# Reading a Mixed Helical Surface: An Antibody Fv against a NifU Domain-Containing Protein

How does an antibody grip a surface that is greasy, aromatic and charged all at once? The target is a NifU domain-containing protein from Desulfobacterales, and the site is built mostly from helices, with a few loop residues alongside. Tyrosines, a methionine and a leucine offer area for packing. Among them sit acids, a lysine and a histidine, which reward a well-matched partner and penalize a poor one.

Everything here, structures and outcomes alike, is computed, not measured: each mutant is judged from its predicted complex and how favorable that interface looks.

Target: MENINQLLEGHSQNYREMALQSDQYQPLRDADGYGKRTGQCGDTVEMYLRISNDTIQEVGFQIEGCLNTNACANTLAYMAKGKCMDDAWNLTSSHIIDYLETLPPHENHCADLACGAFYLALKNAQDHKQTPWKKQYQRSVPL

Starting binder, VH and VL: VH: QVQLVQSGGGVVQPGRSLKLSCLASGYAIDFDALNWVKQRPGRGLEWIGRIFAVNDLTHYNQDFKDRFTISRDKSKNTLYLQMNSLRPEDTAVYYCARTSSGALKDWGQGTLVTVSS VL: DIQMTQSPSTLSASVGDRVTITCKASENISNYLSWYQQKPGKAPKLLIYGASTLQTGVPSRFSGSGSGTDFTLTISSLQPDDFATYYCGQSKGSSRTFGQGTKVEVK

Predicted complex (target, then binder):
């Protein structure tokens, strides 16, 4: 019988906090940016960004994946919220991995997956600024 | 490229305090873990501790936890090491360094602290 | 704390030699191991991270291997620029420790 406490054994405080968050960053209805990435193992991350004055005001995500994917997505959202878009492009999977401290090395792809979805969301938000009518269309038709 | 420029060293008497500075620049610094490392003359490297730029959370080597404090000024993009109750064995070069992929990738030039009576 | 033991402490070598430095951790650190080069009066320079990944700009004659507790830095053909002190460092979890260093000097 698998126990959440057993899964968290040996993990850092930062990892435990990020792995256990389940409702902090809910998907956004009227997102300015959206990105979805699917990994080799079938895990998915969907990222939603609300942008105002070139600053990320809110972050939301939805995942299909394991505890490690949840930890990575929560960490990314935590770091990205409140950042201007120019600075947000500097956020990397290395930053996520370093913050979590105890992400198993064979699970580093979860950080890459979260970052990949995030970069797609940033790109999408940039494209929306240039062609605002596409934002309305994209929200009514899944990407 | 991240650049780390250090200052604040010098000669001090035992029992005194000293605050070292490390000015950081670069876009990635907003998300980085920033470290202090000690190297006594002719000796190896000793990690003092680190701070996460995102939330100022700190971790310390137990040997330094009681006397040394790491802090950061977000508006000045500057990392600090406050050293209290200095001893002759604290005579060393002190480095600030940025973590990337678990390693200390970018290093400051080092600051010499001499504690002598 | 995780203790890191390097060997040898000092190594005399000639240009062209194959140089091997070992680093042993007191417990399993997976691949959370880095190698640094330091020349007198200068800050350490990162060579290898993740046990075997070469840092950008580092010559391909440097390589790292190992996982768990036993790690090796290899210089396949020593060059004049490689005479320096080398350190391993572990980054598992919240703390970091370094090996005591290996000085590679002219034979």
């Amino acid at each position: 019988m698998e126990n959440i406490n057993q899964l968290l054994e040996g993990h850092s405080q930062n990892y435990r906090e990020m792995a256990l968050q389940s409702d902090q960053y809910q998907p956004l209805r009227d997102a300015d940016g959206y990105g979805k990435r699917t990994g080799q193992c079938g895990d998915t991350v969907e990222m939603y960004l609300r942008i105002s004055n070139d600053t990320i005001q809110e972050v939301g995500f939805q995942i299909e994946g394991c505890l490690n994917t949840n930890a990575c997505a929560n960490t990314l959202a935590y770091m990205a919220k409140g950042k201007c878009m120019d600075d947000a492009w500097n956020l990397t999977s290395s930053h996520i991995i370093d913050y979590l401290e105890t992400l198993p090395p064979h699970e580093n792809h979860c950080a890459d997956l979260a970052c990949g979805a995030f970069y797609l969301a940033l790109k999408n938000a940039q494209d929306h600024k240039q062609t605002p009518w596409k934002k309305q269309y994209q929200r009514s038709v899944p990407l | 490229q991240v650049q780390l420029v250090q200052s604040g060293g010098g000669v001090v008497q035992p029992g005194r305090s000293l605050k070292l500075s490390c000015l950081a620049s670069g876009y990635a610094i907003d998300f980085d873990a920033l470290n202090w490392v000690k190297q006594r003359p002719g000796r190896g490297l000793e990690w003092i501790g680190r701070i996460f730029a995102v939330n100022d959370l700190t971790h310390y080597n137990q040997d330094f936890k009681d006397r040394f404090t790491i802090s950061r000024d977000k508006s000045k993009n500057t990392l600090y090491l406050q050293m209290n109750s200095l001893r002759p064995e604290d005579t060393a070069v002190y480095y600030c360094a940025r973590t990337s992929s678990g390693a200390l990738k970018d290093w400051g030039q080092g600051t010499l602290v001499t504690v002598s009576s | 704390d995780i203790q890191m033991t390097q060997s040898p402490s000092t190594l005399s070598a000639s240009v062209g030699d194959r140089v091997t430095i070992t680093c042993k951790a007191s417990e399993n650190i997976s691949n959370y191991l880095s190698w640094y080069q330091q020349k007198p009066g200068k800050a350490p320079k990162l060579l290898i991270y993740g046990a075997s990944t070469l840092q950008t700009g580092v010559p391909s004659r440097f390589s790292g291997s190992g996982s768990g507790t036993d790690f090796t830095l290899t210089i396949s053909s020593l060059q004049p620029d490689d005479f320096a002190t080398y350190y391993c460092g572990q980054s598992k979890g919240s703390s970091r420790t370094f090996g005591q260093g290996t000085k590679v000097e002219v034979k």

Residues are numbered straight along each chain, not by an antibody scheme.

## CDR-H3 beside Asp98

In the working design, VH Gly102 in CDR-H3 makes a backbone hydrogen bond to target Asp98. VH Asp30 in CDR-H1 sits near target Asp87, acid facing acid, and VL Ser30 in CDR-L1 only grazes Pro105. What happens with VH Asp30Thr + VH Gly102Pro + VL Ser30Gly, which removes the like charge but also puts proline in CDR-H3?

This mutant is expected to hurt binding badly, so the working design stays. The model finds no dependable placement for it, leaving no new contacts to read. Proline's rigid ring may disturb the CDR-H3 backbone, but the three mutations are not separated.

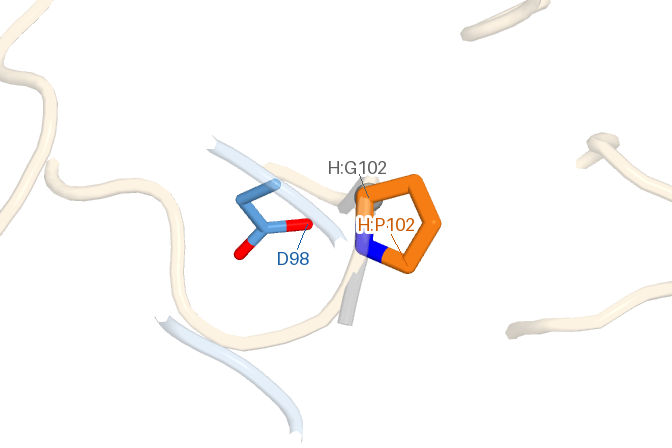
VH Gly102Pro near target Asp98, with the old side chain in gray, the new one in orange and the target in blue. In every panel, a dashed line is a polar contact in that particular model; only those that persist from model to model count as bonds in the text.

Next door, VH Ser101 bonds to target Ser94 through its side chain, and its backbone bonds to both Ser94 and Asp98. Does VH Ser101Asn, a larger polar side chain, serve as well?

It is expected to help, and Asn101 joins the working design. Both backbone hydrogen bonds remain, while the side-chain bond to Ser94 is gone. The listed contacts therefore don't explain the gain.

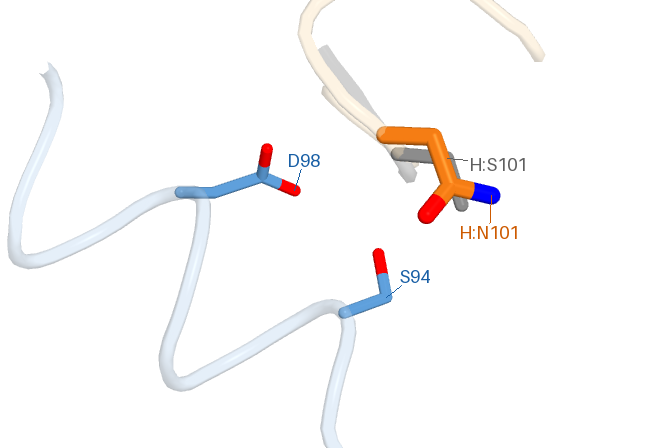
VH Ser101Asn beside target Ser94 and Asp98.

Now consider a mutant spread across the interface: VH Phe31Thr + VH Asn55Asp + VH Asn101Asp + VL Tyr32Asn. Phe31, in CDR-H1, lies against target Met79, Lys83, Asn90, Leu91 and His95. Asn55, in CDR-H2, hydrogen-bonds to Tyr78 and Tyr99. Asn101 holds its backbone bonds, and VL Tyr32 rests on Pro105 while its side chain bonds to the backbone of Leu103. Can smaller or more acidic side chains hold the same ground?

The mutant is expected to hurt, and it is set aside. The binder settles in a different pose, where Thr31 hydrogen-bonds to Ser93 and touches Cys115 and Tyr119, Asp55 lies against Leu120, and neither Asp101 nor VL Asn32 keeps a steady contact. Losing two aromatic side chains may weaken the original footing, though no single mutation can be blamed.

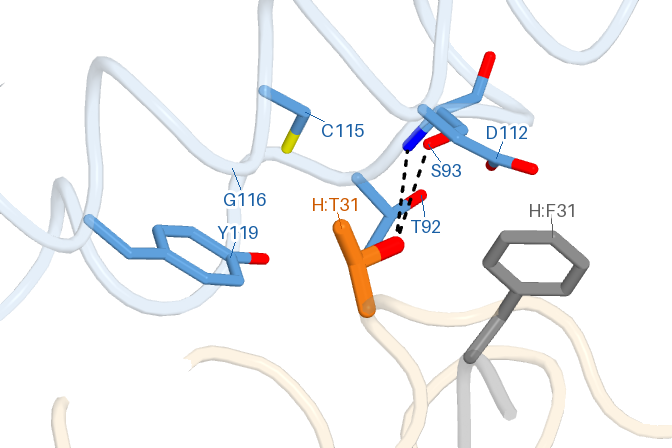
VH Phe31Thr in the new pose, near target Ser93, Cys115 and Tyr119.

VH Thr99, also in CDR-H3, rests against target Asp98. Its mutation to valine, VH Thr99Val, keeps the size nearly constant and trades a hydroxyl for a methyl. Does the hydroxyl matter?

The swap is expected to hurt, so Thr99 stays. Val99 still touches Asp98, but elsewhere VL Ser94 loses its hydrogen bond to target Glu101, while VL Tyr32 gains contact with Thr102. A plausible reason is that a purely greasy side chain suits an acidic neighbor less well.

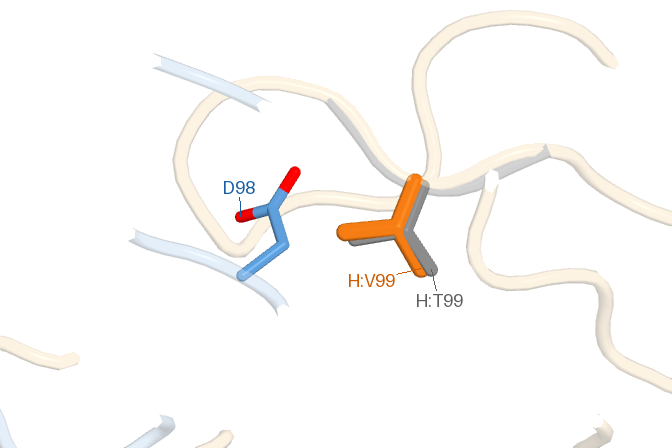
VH Thr99Val against target Asp98.

## The VL edge and CDR-H1

The next mutant is VH Ala28Asn + VH Ser100Ile + VL Tyr32Phe. Ala28 has no steady contact, and Ser100 makes only light contact with target Ser94 and Asp98. VL Tyr32 has the packing on Pro105 and the bond to the Leu103 backbone already described. Is that hydroxyl worth keeping at the VL edge?

Together the three mutations are expected to help, and all are carried forward. VL Phe32 gives up the hydrogen bond but lies against both Thr102 and Pro105. Asn28 now brushes Asp87, Ile100 touches as lightly as serine did, and Asn101 loses its backbone bond to Ser94. The ring's added contact with Thr102 may contribute, but the share of each mutation is unknown.

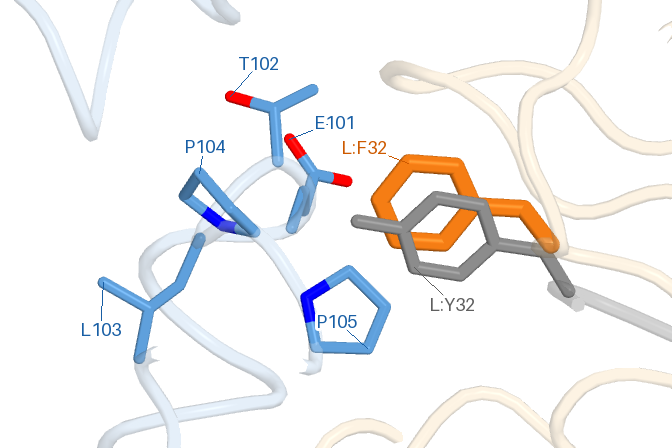
VL Tyr32Phe near target Thr102, Leu103 and Pro105.

What if the aromatic positions are resized? VH Asp30Thr + VH Phe31Trp + VH Phe52Leu + VH Ile100Val enlarges one ring and removes another. Asp30 is still near Asp87, Phe31 still covers its five-residue patch, Phe52 in CDR-H2 lies against Tyr99 and Glu101, and Ile100 makes its light contacts.

This mutant is expected to hurt badly and is dropped. Again the model offers no trustworthy pose, so there are no new contacts to interpret. Changing the bulk at two neighboring aromatic sites may spoil the fit, but that remains a guess.

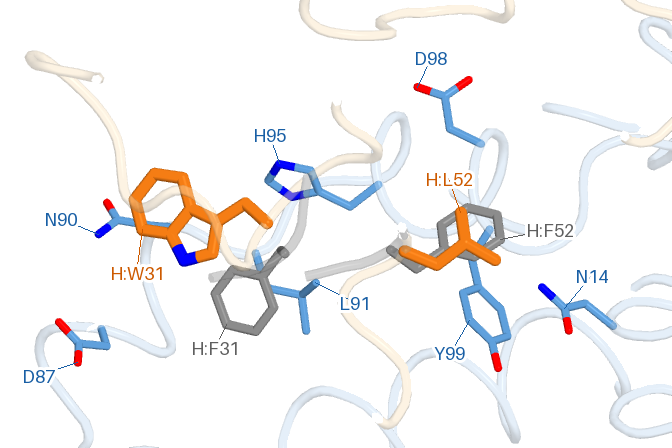
VH Phe31Trp and Phe52Leu near target Asn90, Leu91, His95 and Tyr99, laid onto the earlier pose.

## CDR-H2 and CDR-H3 along the helices

CDR-H2 offers several places to adjust. VH Val54 touches target Tyr78, Met79 and Tyr99; Asn55 hydrogen-bonds to both tyrosines; Leu57 skims Asn14; and VL Ser30 has no steady contact. How does VH Val54Ile + VH Asn55Asp + VH Leu57Lys + VL Ser30Asp change the picture?

It is expected to help, and the working design takes on all four. Lys57 forms a salt bridge with Glu17 and a hydrogen bond with Asn14. Asp55 keeps its bonds to Tyr78 and Tyr99 and now packs against them too, Ile54 keeps Met79 and Tyr99, and VL Asp30 still lacks a steady contact. Lysine's positive charge opposite Glu17 is the clearest likely contributor, though it is not tested alone.

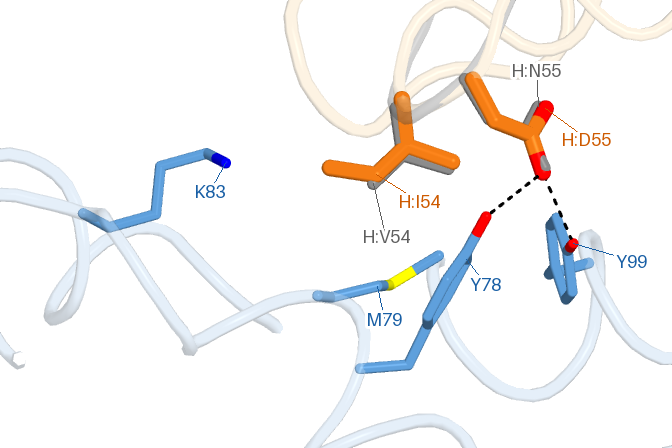
VH Val54Ile and Asn55Asp near target Tyr78, Met79 and Tyr99.

That leaves Asp55 between two tyrosines. Would VH Asp55Val, a greasy side chain beside aromatic rings, do just as well?

On its own, this mutation is expected to hurt badly, and Asp55 is retained. Val55 reaches only Tyr78 and makes no hydrogen bond. Around it, Phe31 loses Met79, Asp32 loses its bond to His95, and Ile54 exchanges Tyr99 for Lys83. Valine cannot replace the polar contacts with the tyrosine hydroxyls, which probably accounts for much of the loss.

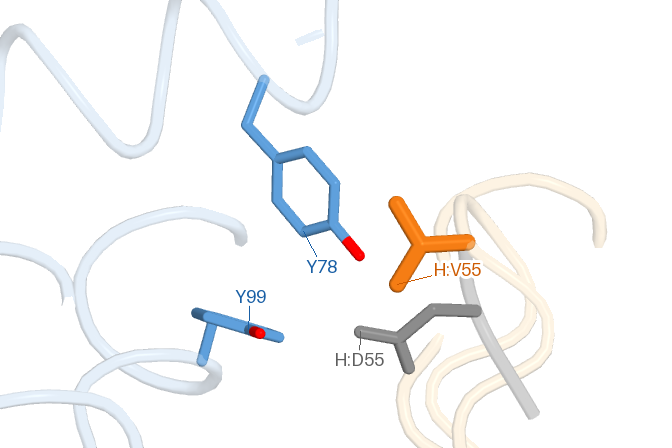
VH Asp55Val near target Tyr78 and Tyr99.

Back in CDR-H3, Asn101 now hydrogen-bonds to target Ser94 and keeps its backbone bond to Asp98. Can an aromatic ring take over, as in VH Asn101Tyr?

The mutation is expected to make little difference, so the working design keeps Asn101. Tyr101 packs against Ser94 and Ile97, the backbone bond to Asp98 survives, and VL Ser94 regains its bond to target Glu101. New packing may simply offset the lost side-chain hydrogen bond.

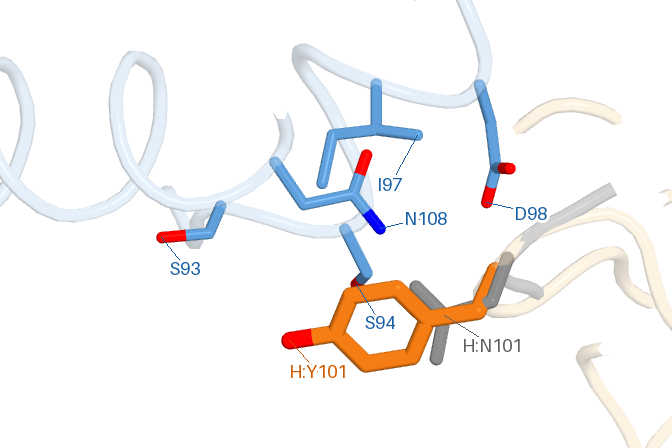
VH Asn101Tyr near target Ser94, Ile97 and Asp98.

## The aromatic and charged center of VH

VH Arg50, in CDR-H2, forms a salt bridge with target Glu101. Near it, Phe52 covers Tyr99 and Glu101, Asp32 hydrogen-bonds to His95, and Gly102 holds Asp98 through its backbone. How much of this can change at once, as in VH Asp32Asn + VH Arg50Trp + VH Phe52Ile + VH Gly102Thr?

The mutant is expected to hurt badly, and none of it is kept. The binder moves to another pose: Trp50 lies on Gln13 and Glu17, Ile52 on Arg16, and Thr102 engages Glu17 and Tyr78, while Asn32 has no steady partner. Loss of arginine's charge opposite Glu101 is one likely cost among several.

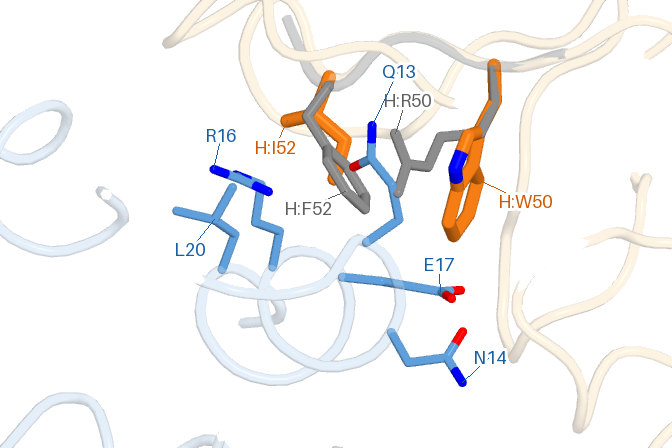
VH Arg50Trp and Phe52Ile in the new pose, near target Gln13, Arg16 and Glu17.

Are gentler substitutions tolerated? VH Phe31Pro + VH Arg50Lys + VH Gly102Ala + VL Phe32Leu keeps the positive charge at 50 and a small residue at 102, but removes the rings at VH 31 and VL 32, which cover the five-residue patch and the Thr102–Pro105 edge.

This too is expected to hurt badly, leaving the working design unchanged. Lys50 preserves the salt bridge and Ala102 the backbone bond. Pro31, however, reaches only Leu91 and His95, VL Leu32 loses steady contact, and Ile54 drops Met79. The lost aromatic coverage is the likelier culprit.

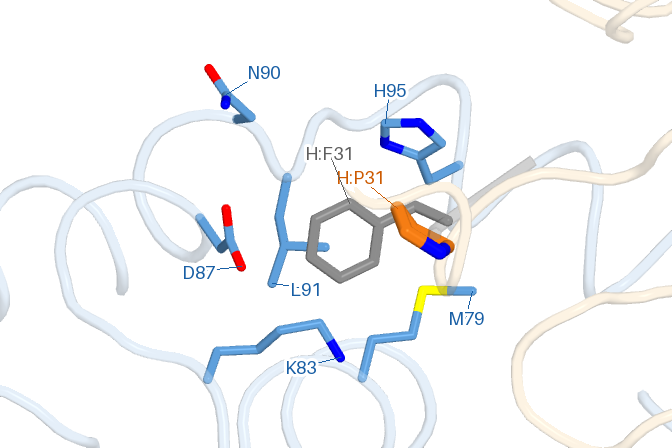
VH Phe31Pro near target Met79, Lys83, Asn90, Leu91 and His95.

Could charge replace the ring? VH Phe31Arg + VH Asp32Tyr + VH Arg50Ile + VL Asn31Ser places arginine on a patch that includes Lys83, removes the partners of His95 and Glu101, and trims a VL residue that only skims Pro105.

The prediction is again a large loss: the mutant is expected to hurt badly and is rejected. No reliable pose emerges. Arginine near Lys83 and the missing positive charge near Glu101 both look unfavorable, but the mutations are not separated.

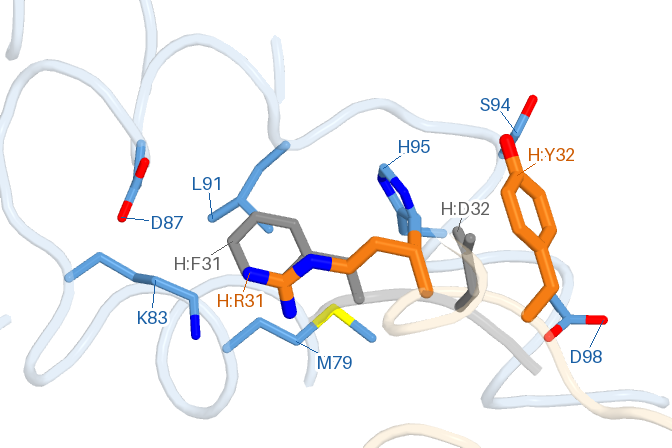
VH Phe31Arg and Asp32Tyr near target Lys83, Leu91 and His95.

Perhaps a greasy side chain without a ring is enough. VH Phe31Ile + VH Arg50Tyr + VH Asp55His tests that idea while also altering the partners of Glu101 and the two tyrosines.

It is expected to hurt badly, and the working design stands. With no dependable pose, the model shows no replacement contacts. Losing the charge at position 50 is a reasonable suspect, not a proven one.

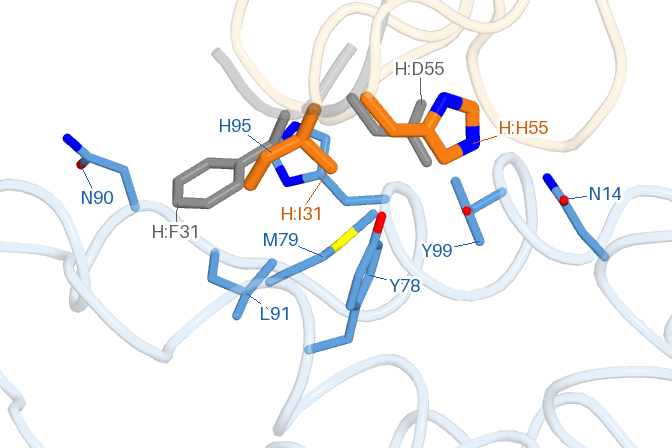
VH Phe31Ile and Asp55His near target Tyr78, Leu91, His95 and Tyr99, laid onto the earlier pose.

Finally, consider tryptophan at 31 again, in new company: VH Phe31Trp + VH Phe52Leu + VL Asn31Thr + VL Lys92Arg. Phe31 and Phe52 have their familiar contacts, VL Asn31 skims Pro105, and VL Lys92 lightly touches Gly10 and Thr102. Does a bigger ring compensate for a smaller neighbor?

No: the mutant is expected to hurt badly and is not adopted. Trp31 keeps the whole patch and adds a bond to the Met79 backbone, and VL Arg92 bonds to the backbone of Gly10. Yet Leu52 no longer touches Glu101, and Asp55 loses Tyr99 and its bond to Tyr78. Those losses may outweigh the gains, with the bulk changes at 31 and 52 a possible cause.

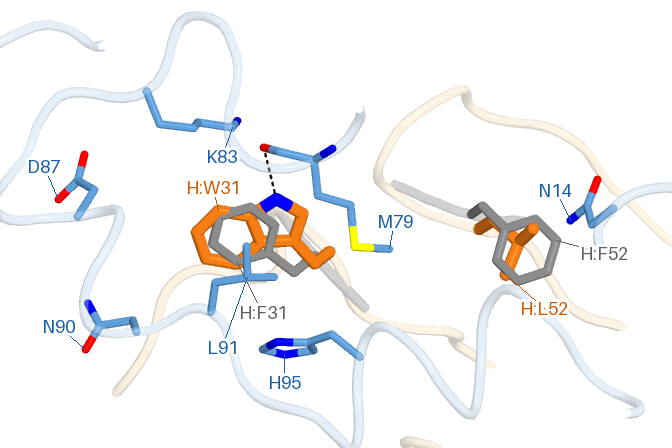
VH Phe31Trp and Phe52Leu near target Met79, Lys83, Leu91 and His95.

The overall best is therefore the working design formed by the CDR-H2 and VL mutant that introduced Lys57. It is predicted to be far better than the start.

Final binder, VH and VL: VH: QVQLVQSGGGVVQPGRSLKLSCLASGYNIDFDALNWVKQRPGRGLEWIGRIFAIDDKTHYNQDFKDRFTISRDKSKNTLYLQMNSLRPEDTAVYYCARTINGALKDWGQGTLVTVSS VL: DIQMTQSPSTLSASVGDRVTITCKASENIDNFLSWYQQKPGKAPKLLIYGASTLQTGVPSRFSGSGSGTDFTLTISSLQPDDFATYYCGQSKGSSRTFGQGTKVEVK

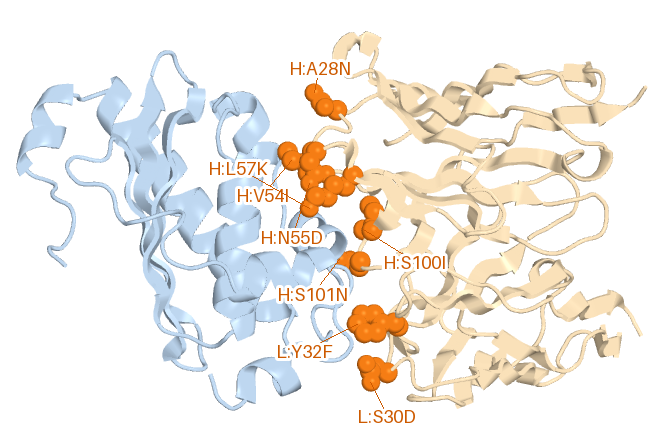
The whole final complex, target in pale blue and binder in pale orange, with side chains that differ from the start as orange spheres.

## What this target wants from a binder

The clearest lessons come from mutations tested alone. The predictions favor Asp at VH 55, where it can hydrogen-bond to Tyr78 and Tyr99, and strongly disfavor valine there. They favor Thr over Val at VH 99, beside Asp98. At VH 101, Asn improves on Ser, and Tyr does about as well.

Other lessons rest on combined mutations and are less certain. Phe at VH 31 covers the Met79–His95 patch, and every mutant that replaces it is predicted to be worse, even when Trp retains the contacts. Phe52 and Arg50 show the same pattern, the latter even when Lys keeps the salt bridge to Glu101. Keeping Asp32 for His95 and Gly102 near Asp98 is also the safer choice. Lys57, facing Glu17 and Asn14, and VL Phe32, against Thr102 and Pro105, both arrive in mutants expected to help.

What should a designer avoid? The predictions speak against a greasy side chain between the tyrosines, and they give reason for caution about stripping aromatic rings from the center or removing the positive charge opposite Glu101. Asp30 near Asp87 looks like a flaw, yet both mutants that replace it with Thr fare far worse alongside other changes, so its own effect remains open.